# Mutational analysis of an antibody Fv against a YtkA-like domain

The target was a YtkA-like domain-containing protein from Actinomycetota. The site comprised several β-strands and their adjoining loops, with both hydrophobic and charged side chains.

Target sequence: MDATLLLSDFAEAVNGKLYVMGGGWNVLFAGGQPVNTSLAILVVVPWDQTNQKHALTIELLTDDGEPVDVGGQQVAVSGDFEVGRPPGVKPGTSMNTPFVWNFNGLVLEPGGYEWKLAIDGEPVTSRAFQVLAAPGAANA

Starting Fv: VH: EVQLVESGGGLVQPGGSLRLSCAASGFTISDYEMHWVRQAPGKGLEWVAYISSDGSSTDYADSVKGRFTISADTSKNTAYLQMNSLRAEDTAVYYCSRKPPIQIVGEFEDYWGQGTLVTVSS VL: DIQMTQSPSSLSASVGDRVTITCRASQALLILLAWYQQKPGKAPKLLIYAVRNLQSGVPSRFSGSGSGTDFTLTISSLQPEDFATYYCQSKLRYLTFGQGTKVEIK

Backbone model:
């Protein structure tokens, strides 16, 4: 199963389509300051894996592979999803499903990070990024 | 307030049938997965079945597959477990539970009913 | 399907003891693991979800850890109300429970 993960300033999934604003960054100049970020995700589900339940996890990790906690809670997503077969779709067609998660007020220390997406316990994709000191943070 | 109330348990002979009900209040069952979990006397918890929030997907433990059927009636906000061809080893307290399909960690909630006893005895 | 193995199956400990219960899964769960407490005659109560996150209202003496296939529930200082059976649970597509660990107070 394949997926695309994109970091963005804002995203929304409406009627099976992704709407992404400010997408594609991998460097964030906001170390120590609250930020809002969005994960825009497109999962490509093979036909033979449609109409069945799949487990999904998304974790924010440090470069060292350690879970990231903010406010005493792990920054992560977990749950199940399923994609159907709409009438008239040719058998063998992969079915796409978009997901969006917003993380508001996220405070990260400067350093390297990685979003890791897994489906059914198997890693599918990841997205690394760096957090640098915010401009003027030493003046606060 | 979120509540789950199981009913329909009782004494039944081997080979008999029962239908368990899980009446939900304080939420709409079509927004959640519904699960049945059982516990035989003095034993551990055993998952039995689930139904997806839209009712399109079900699955069963191997020990009950082909004999039990999970269903949901959104008009009554109630999940059901139809148990056929009952055996002595099906004797247990049966719990229903809801699970959200996908959630951000830190927004998790867990709700279980109080259980209903099924006794299969000759 | 997933096999969940708890160790030990039972233990006896004194009030104030540190108690450790382990759970091993037959395949990787990542964060798809929870811990439940069950007292006699009661429905199971969620203690810990996503490996290490305490459910609201659960005392801080409970903690969870682990990764991959190996997970641990720890009670840092056992209290009289902690007499119960503890279950790990996999959330990989459907629910799978460990056999349980009965904790008895000496």
């Amino acid at each position: 199963m394949d997926a695309t993960l994109l970091l963005s300033d804002f995203a929304e999934a409406v009627n099976g389509k992704l709407y992404v604003m400010g997408g594609g960054w991998n460097v964030l100049f906001a170390g120590g300051q609250p930020v809002n970020t969005s994960l825009a995700i497109l999962v490509v589900v093979p036909w033979d894996q449609t109409n069945q339940k799949h487990a999904l996890t998304i974790e924010l990790l440090t470069d060292d592979g350690e879970p990231v906690d903010v406010g005493g809670q792990q920054v992560a997503v977990s749950g199940d999803f399923e994609v159907g077969r709409p009438p008239g779709v040719k058998p063998g067609t992969s079915m796409n499903t978009p997901f969006v998660w917003n993380f508001n007020g996220l405070v990260l220390e400067p350093g390297g990070y990685e979003w890791k997406l897994a489906i059914d316990g198997e890693p599918v994709t990841s997205r690394a990024f760096q957090v640098l000191a915010a401009p003027g943070a030493a003046n606060a | 307030e979120v509540q789950l109330v199981e009913s329909g348990g009782g004494l039944v002979q081997p080979g008999g049938s029962l239908r368990l009900s899980c009446a939900a209040s304080g939420f709409t069952i079509s927004d959640y997965e519904m699960h049945w979990v059982r516990q035989a006397p003095g034993k551990g918890l055993e998952w039995v079945a689930y139904i997806s929030s839209d009712g399109s997907s079900t699955d069963y433990a191997d020990s009950v597959k082909g004999r039990f059927t999970i269903s949901a009636d959104t008009s009554k906000n109630t999940a059901y477990l139809q148990m056929n061809s009952l055996r002595a080893e099906d004797t247990a307290v049966y719990y229903c539970s809801r699970k959200p399909p996908i959630q951000i960690v830190g927004e998790f909630e867990d709700y279980w009913g109080q259980g209903t006893l099924v006794t299969v005895s000759s | 399907d997933i096999q969940m193995t708890q160790s030990p199956s039972s233990l006896s400990a004194s009030v104030g003891d540190r108690v450790t219960i382990t759970c091993r899964a037959s395949q990787a769960l990542l964060i798809l693991l929870a811990w439940y407490q069950q007292k006699p005659g009661k429905a199971p109560k969620l203690l810990i979800y996503a490996v290490r996150n305490l459910q609201s209202g659960v005392p801080s003496r409970f903690s969870g850890s682990g990764s991959g296939t190996d997970f641990t529930l720890t009670i840092s200082s056992l209290q009289p109300e902690d007499f119960a059976t503890y279950y790990c649970q996999s959330k990989l597509r459907y629910l799978t429970f460990g056999q349980g660990t009965k904790v008895e107070i000496k």

Binder residues are marked HC (heavy chain) or LC (light chain), and unmarked residues belong to the target. Numbering is sequential along each chain and follows no antibody scheme. All structures and binding effects were computed, and none was measured.

In the starting model, CDR-H3 ran along a target strand, with backbone hydrogen bonds from HC P101, HC Q103 and HC V105 to D80, S78 and A76, respectively. Each design was made from, and compared with, the best one so far, termed the reference.

(1) With HC I102F and HC V105Y together, predicted binding went up. In CDR-H3, HC I102 had touched only W101, whereas the phenylalanine also reached L56, G79, D80 and F99. HC Y105 kept the backbone bond to A76 and extended its packing to Q74, V77 and S78. Elsewhere, HC K99 formed a salt bridge with D80, LC Y49 and LC N53 gained hydrogen bonds to Q73 and Q74, and LC R93 lost its bond to K53. The aromatic rings probably covered the strand surfaces more fully, although their separate contributions were unresolved. Both mutations were carried forward.

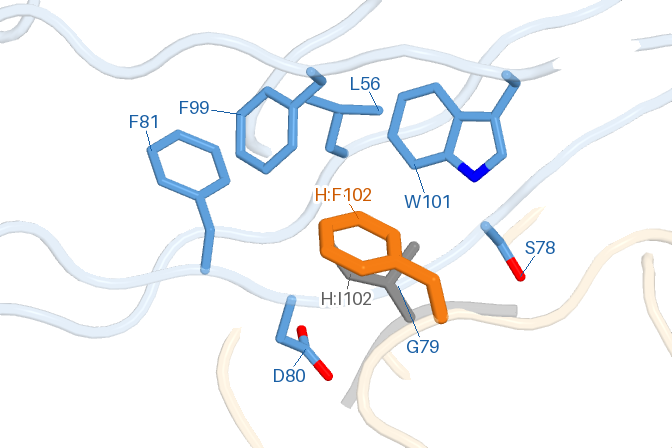
HC I102F beside L56, F99 and W101, with the old side chain in gray, the new one in orange and target residues in blue. Each close-up shows one of several predicted models, with close polar atoms joined by dashes; the discussion ignores those that don't recur across predictions.

(2) When LC L92T was applied, binding was predicted to weaken sharply. The CDR-L3 leucine had rested against D120, and the threonine variant could not be placed reliably on the target. A shorter, more polar side chain may have been unable to supply that packing. Leucine was retained.

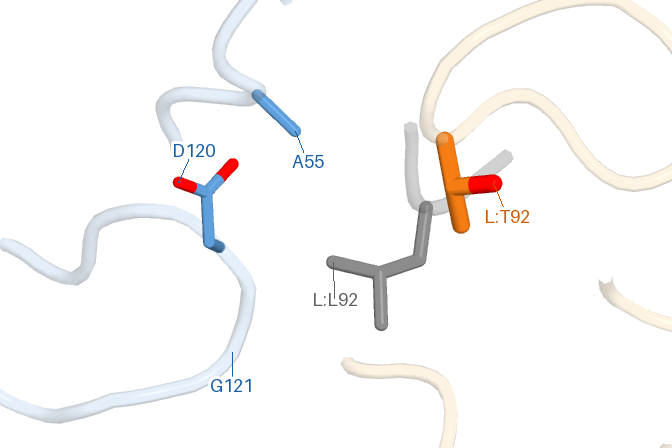
LC L92T with target residues A55, D120 and G121.

(3) Against the target, the HC S57T variant was predicted to perform worse than the reference. Serine at this CDR-H2 position hydrogen-bonded to E82, and threonine kept the bond while adding packing against the same residue. The contacts did not explain the decline, and the mutation was dropped.

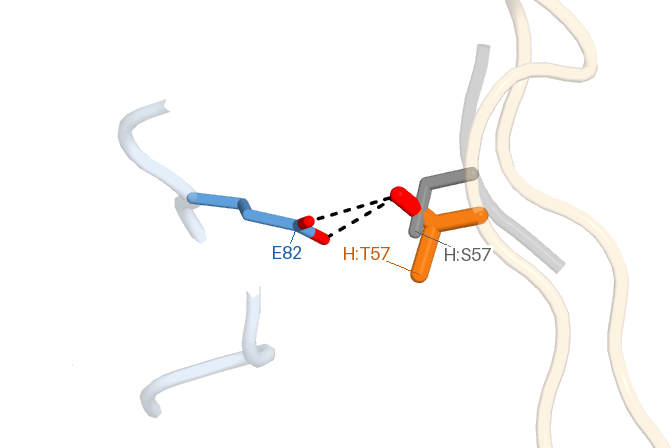
HC S57T next to target residue E82.

(4) Computed affinity following HC I104F and LC I31A turned out much lower. HC I104 in CDR-H3 had lain against W101, and LC I31 in CDR-L1 against T57 and E59. The variant gave no dependable complex. Crowding by the ring or loss of packing with alanine could have been responsible, but the two were not separated. Neither was kept.

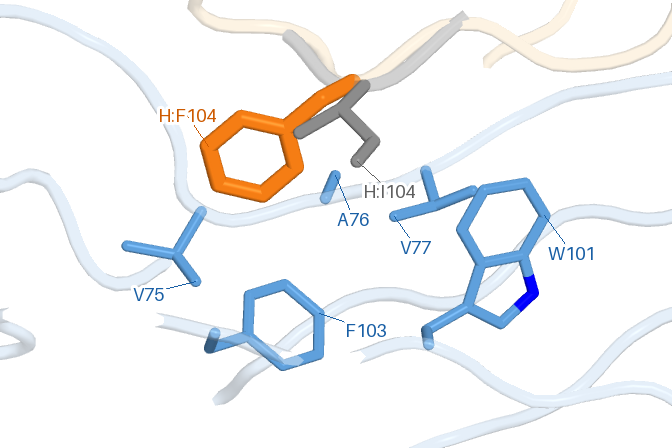
HC I104F among target residues V77, W101 and F103.

(5) With HC I104L and HC Y105V, predicted binding stayed about level. HC L104 contacted F103 where isoleucine had contacted W101. HC V105 preserved the backbone bond and packing at A76 but gave up Q74, V77 and S78, while LC R93 regained its bond to K53. The tyrosine thus appeared dispensable in this setting, though the leucine may have offset its loss. The reference was unchanged.

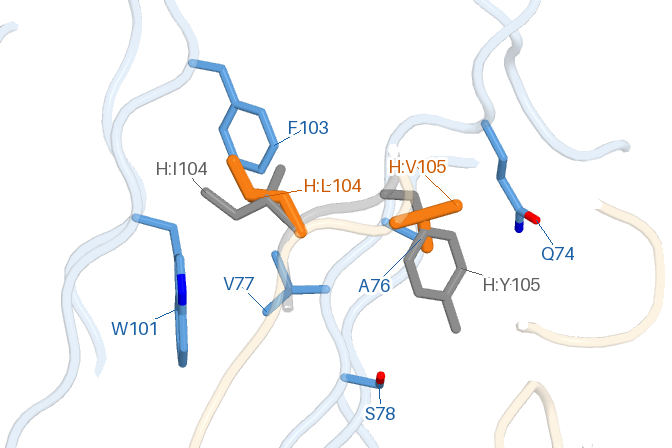
HC I104L and HC Y105V with target residues Q74, A76, W101 and F103.

(6) Once LC R52S was introduced, the modelled interaction weakened greatly. The CDR-L2 arginine had packed against P67 and formed a salt bridge with D69, and no credible binding mode emerged with serine. Serine presumably lacked the reach and charge to engage this loop. Arginine stayed.

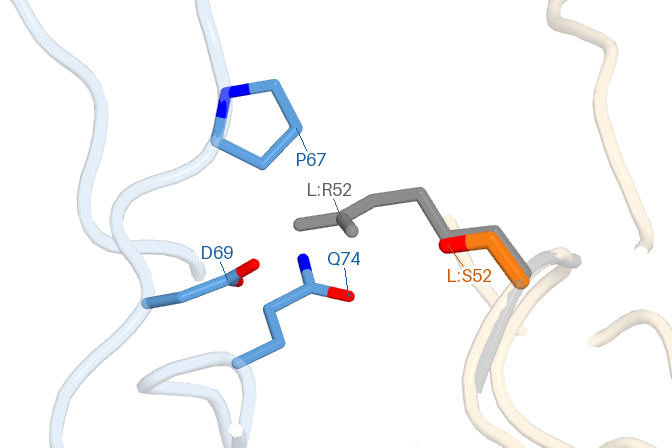
LC R52S, overlaid on the earlier design's pose, near P67, D69 and Q74.

(7) The LC L92Y variant fared far worse than the reference in the prediction. Its placement was too uncertain to show what replaced the leucine's contact with D120. As both the smaller threonine and the larger tyrosine were unfavorable, the position seemed to prefer the size and nonpolar shape of leucine, which was again retained.

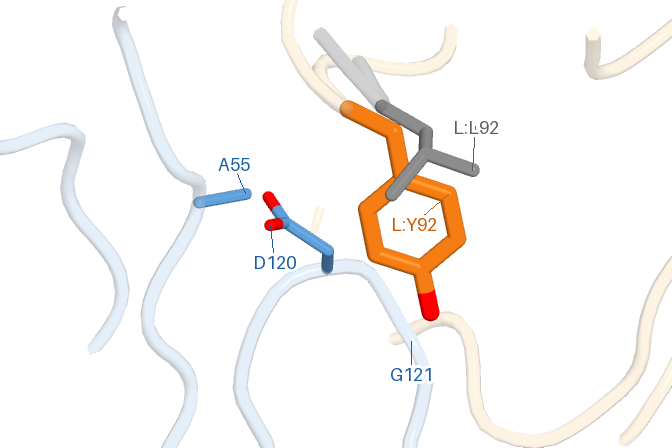
LC L92Y with target residues A55, D120 and G121.

(8) Predicted affinity after HC P101Q and LC R52Y came out much lower. The reference had a backbone bond from HC P101 to D80 and contacts from LC R52 to P67 and D69, whereas the variant had no well-defined bound arrangement. Removing proline may have loosened CDR-H3, and tyrosine could not supply a salt bridge, but neither effect was isolated. Both mutations were discarded.

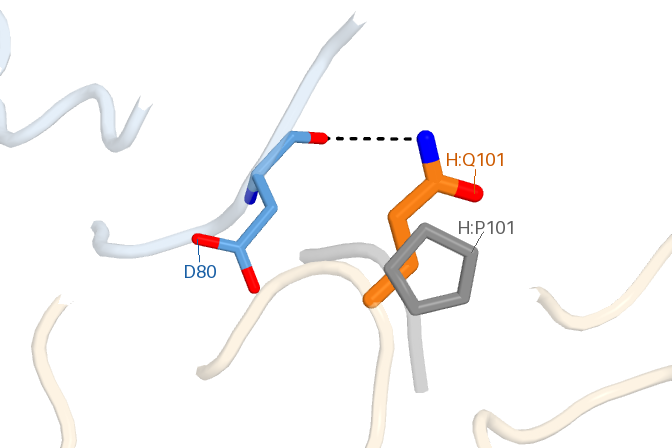
HC P101Q beside target residue D80.

(9) With HC D54S and HC G55L, computed binding rose. Neither CDR-H2 position made a consistent target contact before or after mutation, so direct contacts offered no explanation. An altered loop conformation, or removal of a negative charge near an acidic target, may have contributed. This design became the reference.

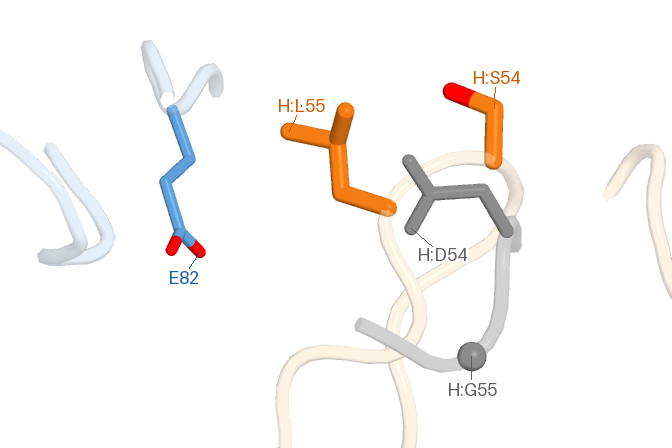
HC D54S and HC G55L near E82, with the previous binder overlaid on the new pose.

(10) When LC R52N was applied, binding was expected to weaken severely. In the model of the current reference, the arginine only grazed P67 and Q74, yet the asparagine variant could not be positioned with confidence. Those faint contacts did not account for so large a loss, although the arginine's charge may have mattered at longer range. The mutation was rejected.

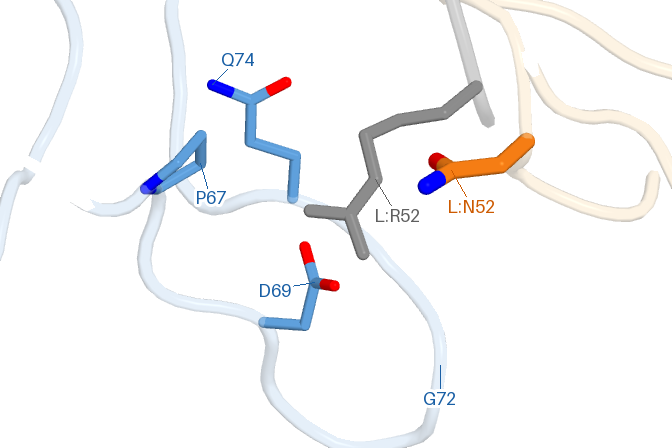
LC R52N with target residues P67, D69 and Q74.

(11) Against the target, the HC Y50E variant was predicted to perform better than the reference. The CDR-H2 tyrosine had simply packed against K53. Glutamate kept that contact and added a salt bridge to the lysine, and HC Y105 also gained packing with Q73. Charge pairing was the likely source of the gain, and the mutation was carried forward.

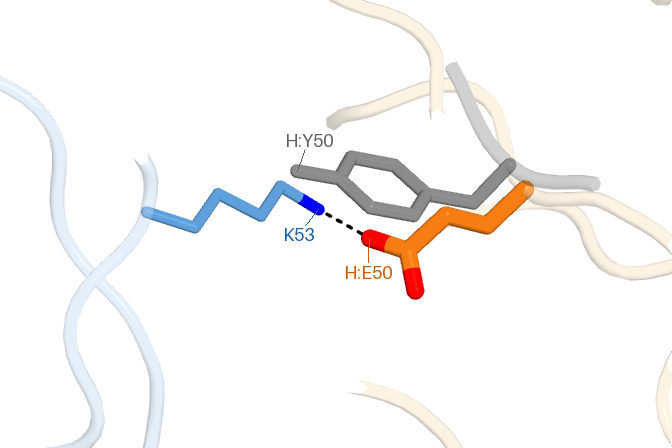
HC Y50E beside target residue K53.

(12) Modelled affinity following LC R52E turned out far lower. In this reference the arginine again contacted P67 and paired with D69, while the glutamate variant yielded no trustworthy complex. Repulsion from D69 was plausible, but neutral serine and asparagine had also fared badly, pointing to loss of arginine as the common cause. The reference stood.

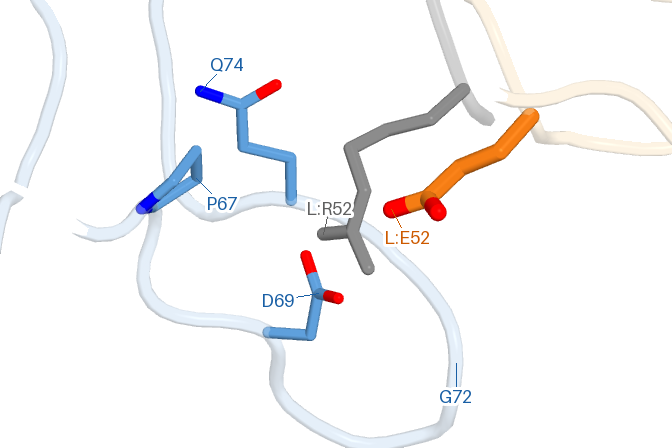
LC R52E with target residues P67, D69 and Q74.

(13) With LC L30R, predicted binding increased. The CDR-L1 leucine had touched only G121. Arginine retained that contact, extended across T57 and A118, and formed a salt bridge with E59. The added packing and charge pairing apparently outweighed its closeness to the positive K116. This design became the reference.

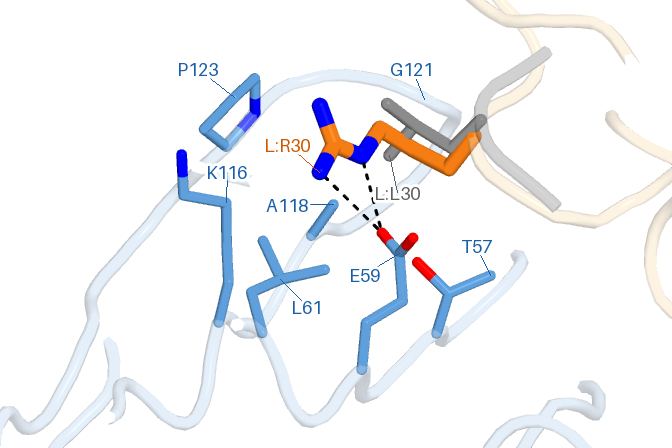
LC L30R among target residues T57, E59, K116, A118 and G121.

(14) When HC Y105M was introduced, binding was predicted to weaken. Methionine preserved the tyrosine's backbone bond to A76 and its packing with Q73, Q74, V75 and F103. It also reached V70, and HC F102 gained contact with D80. The contacts therefore did not explain the loss, although the flexibility of methionine may have carried a cost. Tyrosine was kept.

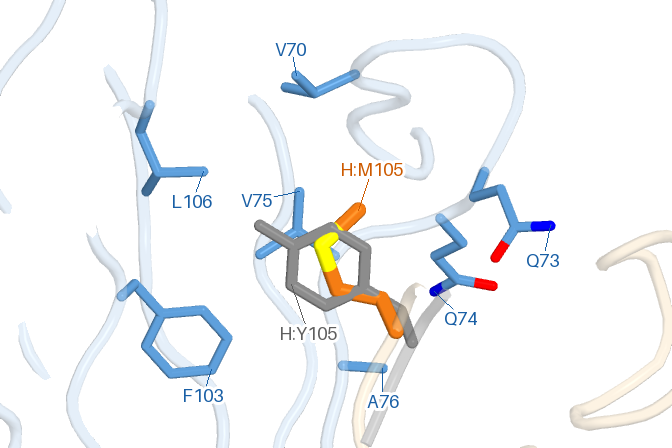
HC Y105M among target residues V70, Q73, Q74, V75, A76 and F103.

Design 13 was the best overall, with a confidently modelled interface and far better predicted binding than the starting Fv. It carried HC Y50E, HC D54S, HC G55L, HC I102F, HC V105Y and LC L30R.

Final Fv: VH: EVQLVESGGGLVQPGGSLRLSCAASGFTISDYEMHWVRQAPGKGLEWVAEISSSLSSTDYADSVKGRFTISADTSKNTAYLQMNSLRAEDTAVYYCSRKPPFQIYGEFEDYWGQGTLVTVSS VL: DIQMTQSPSSLSASVGDRVTITCRASQALRILLAWYQQKPGKAPKLLIYAVRNLQSGVPSRFSGSGSGTDFTLTISSLQPEDFATYYCQSKLRYLTFGQGTKVEIK

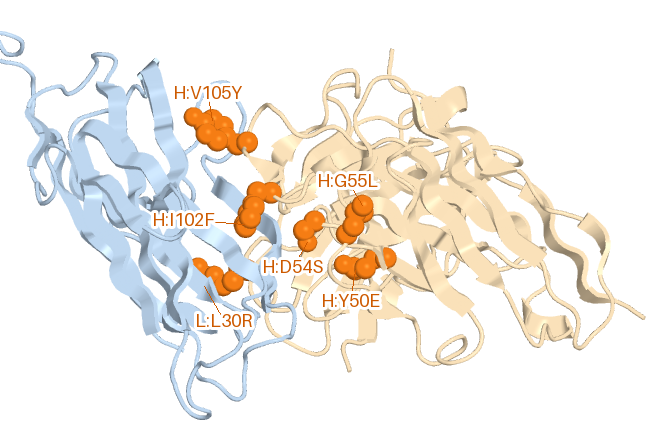
The final complex, with the target in pale blue, the binder in pale orange and side chains that differ from the start as orange spheres.

Taken together, the predictions favored a CDR-H3 that paired its backbone with S78 and A76, through HC Q103 and HC Y105, and laid hydrophobic side chains over the neighboring strands. The preferred combination had an aromatic HC F102 against L56, F99 and W101, an aliphatic HC I104 against V77 and W101, and HC Y105 along Q73 to V75, although HC L104 with HC V105 did about as well when tested. Around this core, the models favored complementary charges: HC E50 for K53, LC R30 for E59 and LC R52 for D69, with the unmutated LC K91 paired to D80. They also favored LC L92 against D120, the small HC S57 at E82, and the HC S54 and HC L55 pair despite its lack of steady contacts.

The predictions argued most strongly against replacing LC R52 or LC L92, and against combining HC I104F with LC I31A. Threonine at HC 57 and methionine at HC 105 were also disfavored even though each added packing, so extra contact alone did not ensure better predicted binding.